Engineer: The site on this ferric uptake regulator combines greasy helix and strand surfaces with backbone groups that need hydrogen-bond partners. How does a minibinder satisfy both?
The target is: MNESLKAEDIIRQYGLKLTQPRLKVLRLLLSRQEVLTADEIYEALVKEGTSLNFSTVYRTLETFTDEKITEKVQMPQSRKAGFLLFTMSHTHNLICLGCHKVIHIHGCPLHDFSEDLAKKTDFDIVGHDLTLYGYCTNCQKKKGRVHHDA
The starting binder is: DDDDDDEDEEIVLLLAESLFRWIQQIIRDSGSDVLVRVQIRLRTPNRTIYIRMYASFSSPYPTFTIELETRDGYRRYFLLFRDSGELVKFIRLQ

Predicted structure:
Amino acid sequence: MNESLKAEDIIRQYGLKLTQPRLKVLRLLLSRQEVLTADEIYEALVKEGTSLNFSTVYRTLETFTDEKITEKVQMPQSRKAGFLLFTMSHTHNLICLGCHKVIHIHGCPLHDFSEDLAKKTDFDIVGHDLTLYGYCTNCQKKKGRVHHDA
Amino acid sequence: DDDDDDEDEEIVLLLAESLFRWIQQIIRDSGSDVLVRVQIRLRTPNRTIYIRMYASFSSPYPTFTIELETRDGYRRYFLLFRDSGELVKFIRLQ
Repeated sequence: MNESLKAEDIIRQYGLKLTQPRLKVLRLLLSRQEVLTADEIYEALVKEGTSLNFSTVYRTLETFTDEKITEKVQMPQSRKAGFLLFTMSHTHNLICLGCHKVIHIHGCPLHDFSEDLAKKTDFDIVGHDLTLYGYCTNCQKKKGRVHHDA
Repeated sequence: DDDDDDEDEEIVLLLAESLFRWIQQIIRDSGSDVLVRVQIRLRTPNRTIYIRMYASFSSPYPTFTIELETRDGYRRYFLLFRDSGELVKFIRLQ
């Protein structure tokens, strides 16, 4: 239910037409938090009662990869590629240390860092994680009212 | 060995350059005068580098403390900036 609304929002945000293949594939990926092959996605959708054929599922995944909705991952022990939601591969959070509110940060501030590092070194950078910690405005106001002791 | 030290310093300087304006804007938007801590993991074919960064904008000058940890060692750097992002001081602490 929540995945359905989220899937529609994501598809519209990326400027894609809402189609049943796109909705069904994206809903599945949102409900799973793992790398899945096109075969595994197809099999899961068949179990859910879908009438999509495999070629349609695969073309949908290629569109999602081209649009950066998913990332294509080469599996070391398989000739088949896996697919992962792109947002799951780049998780950036700002966490309030006062109230523990979590804000998901859109965009990747380390893109320039990774690109420049690759140019200056022969690094093969395969991933990174970034989490920020601080205090939201409300918690800062409470902190200011309660005087800072040592 | 010396090449790893130069590479580590290059990583530190590049990271600071890439993140300074972004972190500064987050602090300005939040109205925050607290420390911001960043945790980054880099992987290469040869090594994994764990980076911890602490940023403070509560002093007259912004500061970053950046820690690099690998299997072979631990490095800690202190960087002092003007509000413009100009690096004023770069010191290896460890």

Analyst: It lays its first helix and first strand against that surface. Every structure and binding outcome here is computed, not measured. We compare each variant with the parent, the best design so far.

Engineer: Binder helix residue W22 rests on target I105, P109, L130 and L132. Is W22Y predicted to weaken or strengthen binding?

Analyst: Neither; the prediction is steady, so the parent stays. Y22 keeps I105 and P109 but loses the leucines. A smaller aromatic ring apparently suffices.

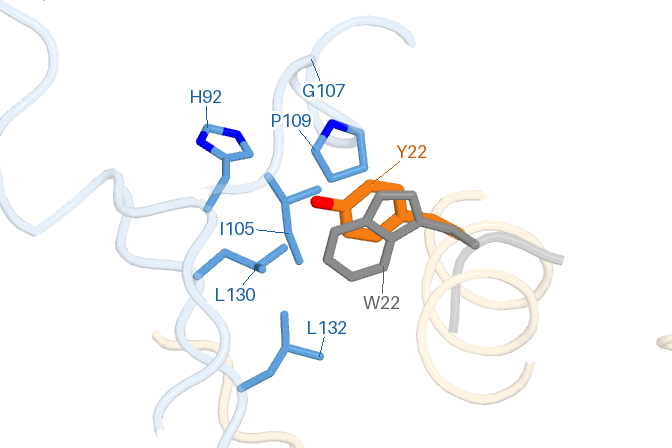
W22Y near target I105, P109, L130 and L132, with the old side chain gray, the new one orange and target residues blue. These views use one predicted model apiece and draw its polar contacts as dashes; some don't hold up in repeat predictions, and the text doesn't count them.

Engineer: Binder I26, further along the helix, grazes target L132. Assume I26V is introduced. Is binding predicted to drop?

Analyst: No, it's predicted to rise, and I26V carries forward. V26 sits against target I105 and L132, suggesting that the shorter branched side chain fits this nonpolar patch better.

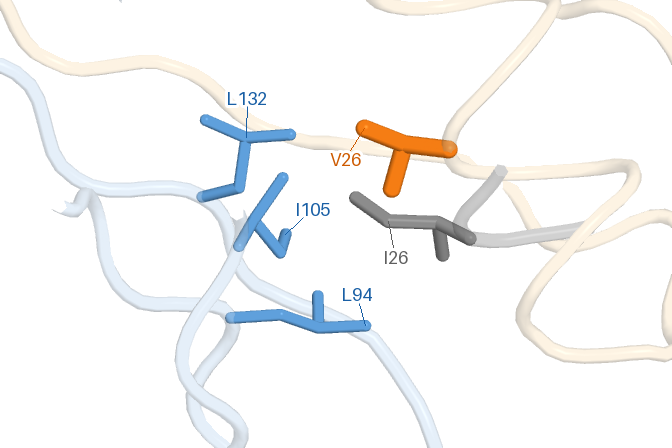
I26V with target L94, I105 and L132.

Engineer: Binder strand residue R43 makes backbone hydrogen bonds with target V126 and G127. If I order R43K, should I expect better or worse binding?

Analyst: About the same is predicted, so R43 stays. The pose shifts, and K43 pairs with target D124's backbone and touches V126. Backbone bonds lost and gained along the strand may balance out.

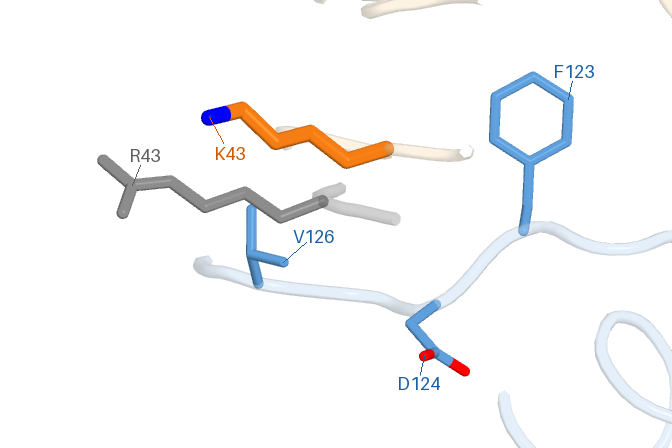
R43K with target F123, D124 and V126, the old binder laid onto the new pose.

Engineer: Binder strand residue V36 only brushes target L132 and Y133. Is V36L likely to make the binder stickier?

Analyst: Yes, it's predicted to be stickier, and joins the parent. L36 also reaches toward target L94 and G134, but all its contacts are faint and don't clearly explain the gain.

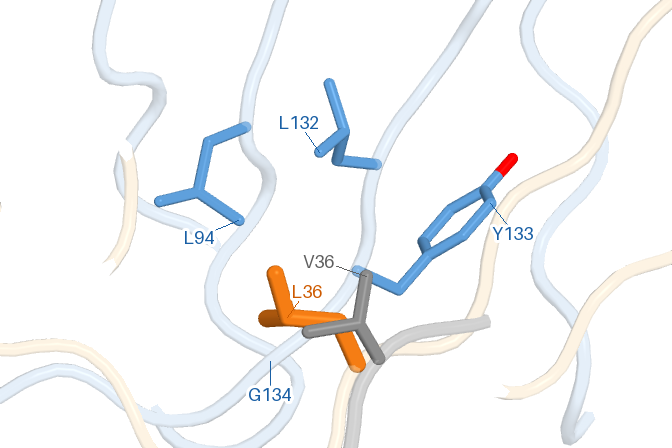
V36L with target L94, L132, Y133 and G134.

Engineer: Besides its backbone bonds, binder R43 now touches target G127 and forms a salt bridge with D129. Would predicted binding be better or worse after R43M?

Analyst: Neither, it should be similar, so the parent stands. M43 gives up the salt bridge, keeps the backbone bonds and contacts target G127 and H128. With lysine also tolerated, the backbone probably matters more here than the charge.

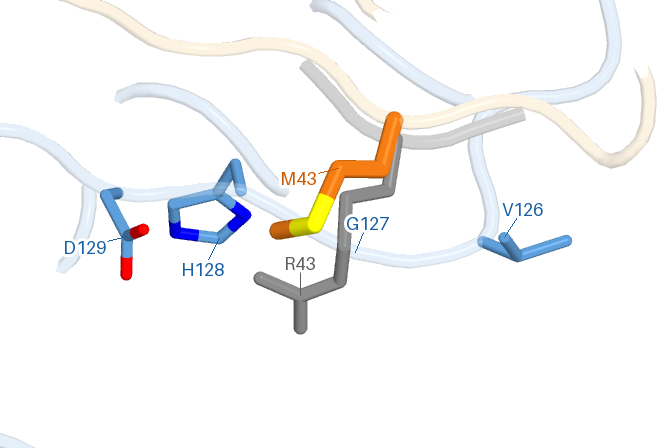
R43M with target V126, G127, H128 and D129.

Engineer: In the binder helix, S18 touches target F113 and L19 touches P109. Does S18H+L19V weaken or strengthen modelled binding?

Analyst: It strengthens it in the model, and both mutations carry forward. H18 lies against target D112 and F113 and hydrogen-bonds to D116, while V19 hardly reaches P109. Histidine plausibly suits this border between aromatic and acidic residues, but the pose also shifts and neither mutation is isolated.

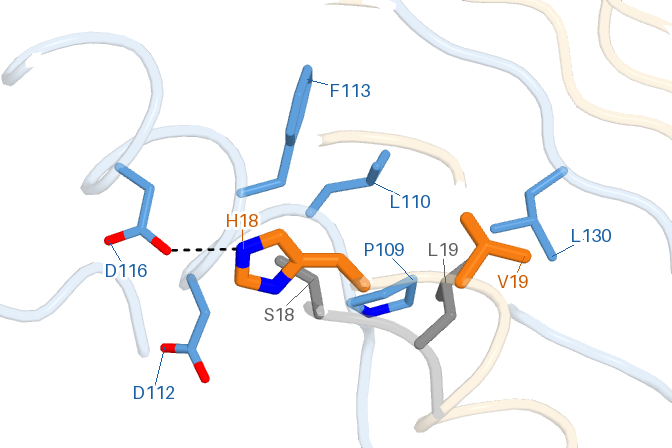
S18H+L19V with target P109, D112, F113 and D116.

Engineer: Binder helix residue L14 meets target F113, D116 and L117. With L14M, is binding predicted to drop?

Analyst: No, it's predicted to stay level, and L14 remains. Methionine touches the same residues, so it seems an equivalent nonpolar cover.

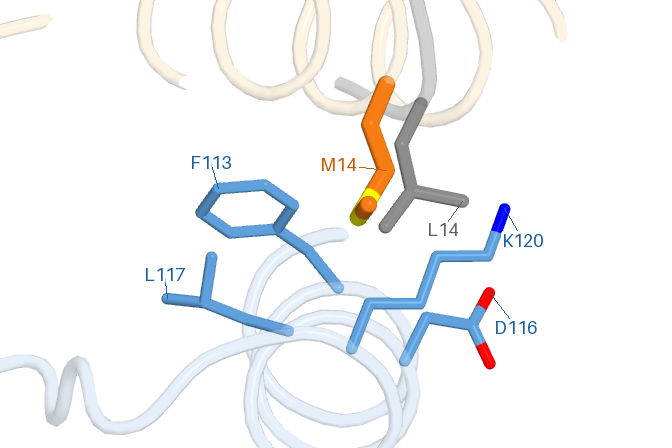
L14M with target F113, D116, L117 and K120.

Engineer: Binder strand residue V38 leans on target L130. I'm considering ordering V38L. Is it expected to bind better or worse than the parent?

Analyst: Better; predicted binding improves, making this the new parent. L38 keeps L130 and adds target L110, while binder I40 gains F113 and H128. The longer side chain probably fills space between the target's strand and helix.

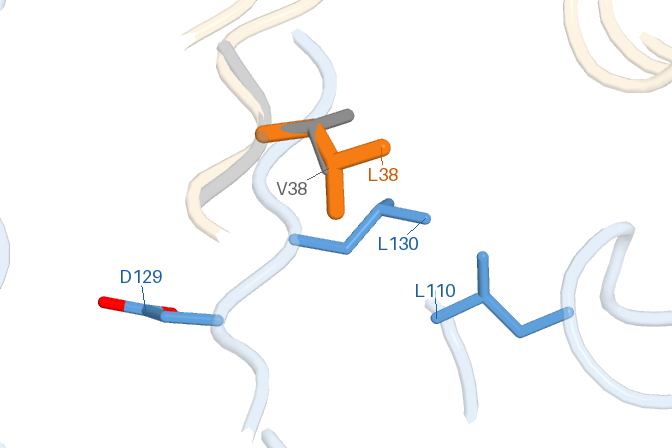
V38L with target L110, D129 and L130, the old binder laid onto the new pose.

Engineer: Binder helix residue L15 sits against target F113. Is L15K likely to be stickier?

Analyst: No, it's predicted to be far less sticky, so L15 stays. The complex is too uncertain to describe its contacts. A likely cause is the cost of burying a charge against a hydrophobic surface.

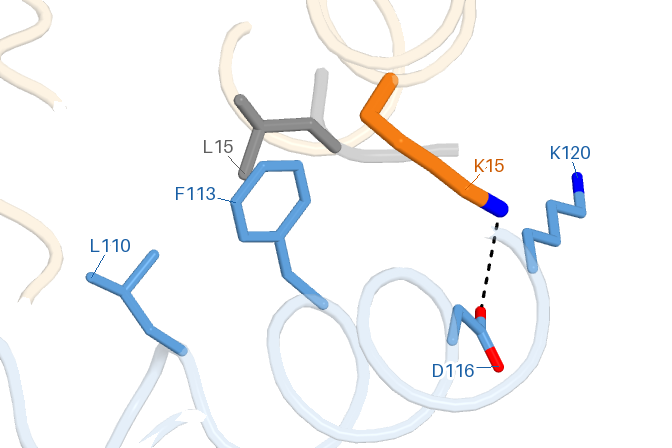
L15K with target L110, F113, D116 and K120.

Engineer: Binder loop residue S32 hydrogen-bonds to target Y135's backbone, and strand residue L42 contacts F113, L117, F123 and I125. Would the binder do better or worse after S32T+L42I?

Analyst: Worse, the prediction says, and neither mutation is kept. T32 touches Y135 without the hydrogen bond. I42 loses L117 and I125, and binder I11 loses target L117 and T121. Branching near the backbone may fit this pocket poorly, though either mutation could be responsible.

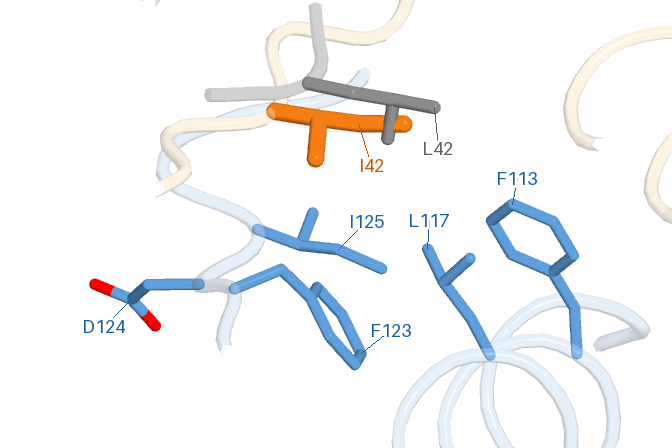
L42I with target F113, L117, F123 and I125.

Engineer: Binder S30, at the helix end, skims target Q140, and S32 still bonds to Y135. Is S30Q+S32T predicted to weaken or strengthen binding?

Analyst: It's predicted to strengthen it, and both enter the parent. Q30 reaches target I105, while T32 both hydrogen-bonds to Y135 and rests against it. The added packing may help, though the credit can't be divided. Threonine's presence here also hints that L42I caused the previous drop.

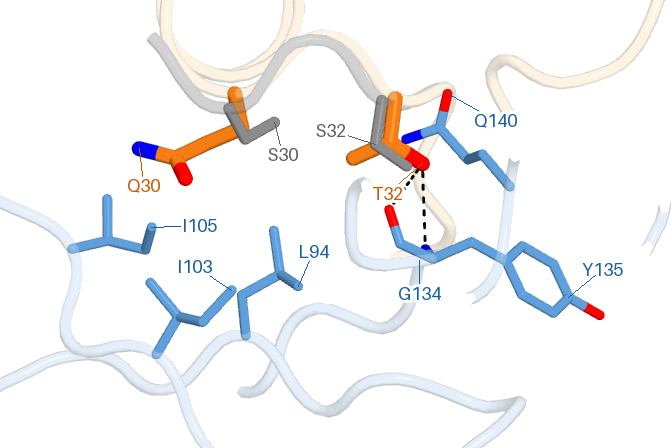
S30Q+S32T with target I103, I105, Y135 and Q140.

Engineer: Binder strand residue R37 pairs with target T131 through the backbone. Suppose we introduce R37M. Is binding predicted to drop?

Analyst: Yes, it's predicted to drop, so R37 stays. The pose shifts, and M37 pairs with and touches target Y133 instead. Binder E7 and I11 lose T121, and W22 loses H92. The altered strand pairing may seat the binder less well.

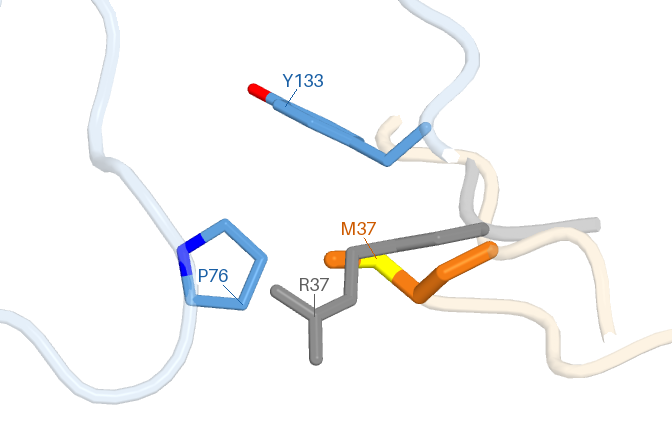
R37M with target P76 and Y133, the old binder laid onto the new pose.

Engineer: Binder W22 now spans target H92, I105, G107, C108, P109, L130 and L132. Binder strand residue L35 touches Y133 and pairs with its backbone. If I order W22F+L35I, is better or worse binding expected?

Analyst: Neither, it's predicted to be about the same, and the parent stands. F22 loses only H92, and I35 preserves both interactions with Y133. As with tyrosine, a smaller ring seems adequate.

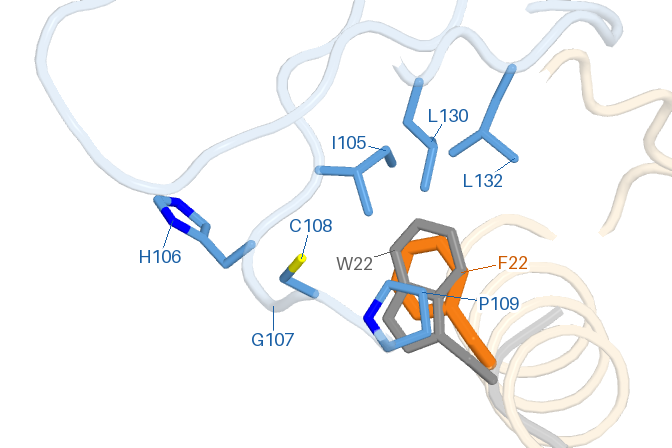
W22F with target I105, C108, P109, L130 and L132.

Engineer: Binder strand residue I40 contacts target L110, F113, I125 and H128. Is I40V likely to make the binder stickier?

Analyst: No, predicted binding is unchanged, so I40 remains. V40 retains L110 and I125, which suggests the other contacts are dispensable.

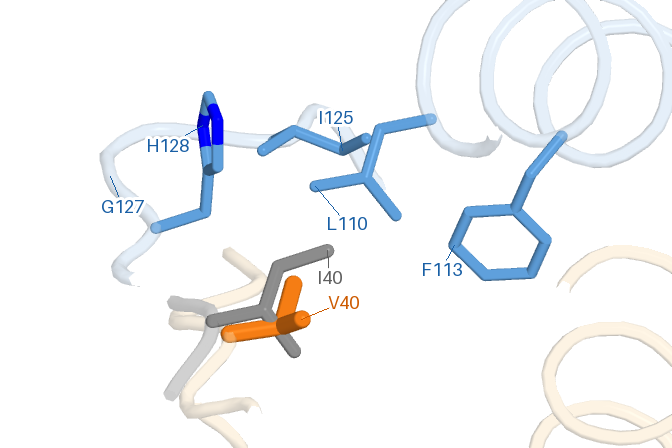
I40V with target L110, F113, I125 and H128.

Engineer: Binder V26 nestles against target I105 and L132. Would modelled binding be better or worse after V26A?

Analyst: Worse, apparently, so V26 stays. A26 loses L132 and only grazes I105 and H106. Alanine seems too small and isoleucine slightly too bulky, with valine fitting between them.

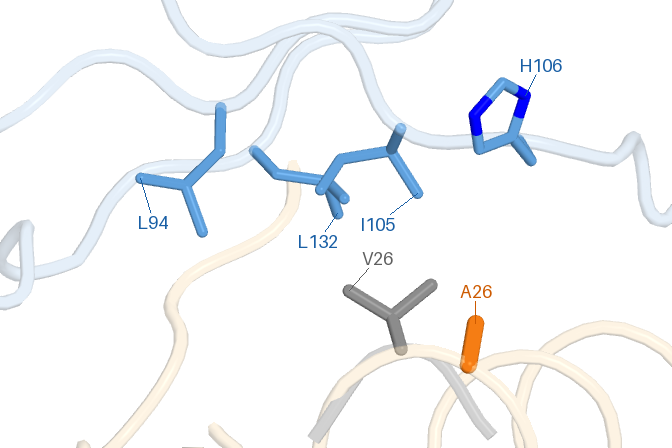
V26A with target I105, H106 and L132.

Engineer: Which design comes out best overall?

Analyst: The one carrying S18H+L19V+I26V+S30Q+S32T+V36L+V38L, which is predicted to bind far better than the start, with a confidently modelled interface.
Its sequence is: DDDDDDEDEEIVLLLAEHVFRWIQQVIRDQGTDVLLRLQIRLRTPNRTIYIRMYASFSSPYPTFTIELETRDGYRRYFLLFRDSGELVKFIRLQ

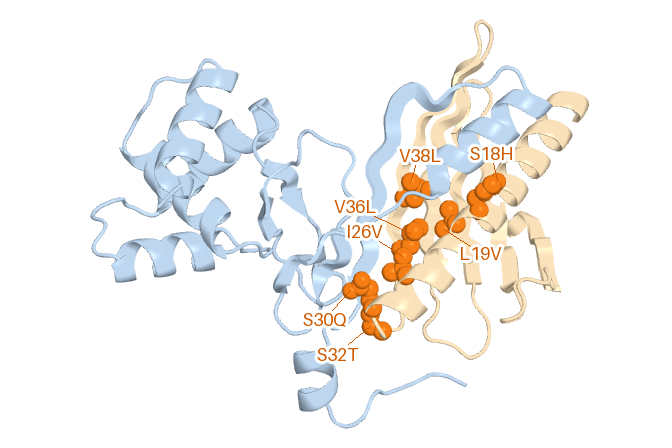
The final complex, with the target pale blue, the binder pale orange and side chains that differ from the start as orange spheres.

Engineer: What does this target want from a binder?

Analyst: The predictions favor well-fitted nonpolar side chains beside a paired strand. On the binder helix, I11, L14 and L15 cover the target's F113 and L117 region, with methionine acceptable at 14. Position 22 accepts different aromatic rings over P109, and 26 prefers valine against I105 and L132.

On the binder strand, the predictions favor leucine at 36 and 38, near target L110, L130 and L132, and probably at 42, near F123. Isoleucine or valine serves at 40. The backbone from 35 to 43 pairs with the target, and the charge at 43 appears optional. H18 with V19, and Q30 with T32, are favored as pairs that add polar and packing contacts at the margins.

The predictions argue most strongly against lysine at 15. They also disfavor alanine at 26, methionine at 37 and, less certainly, isoleucine at 42.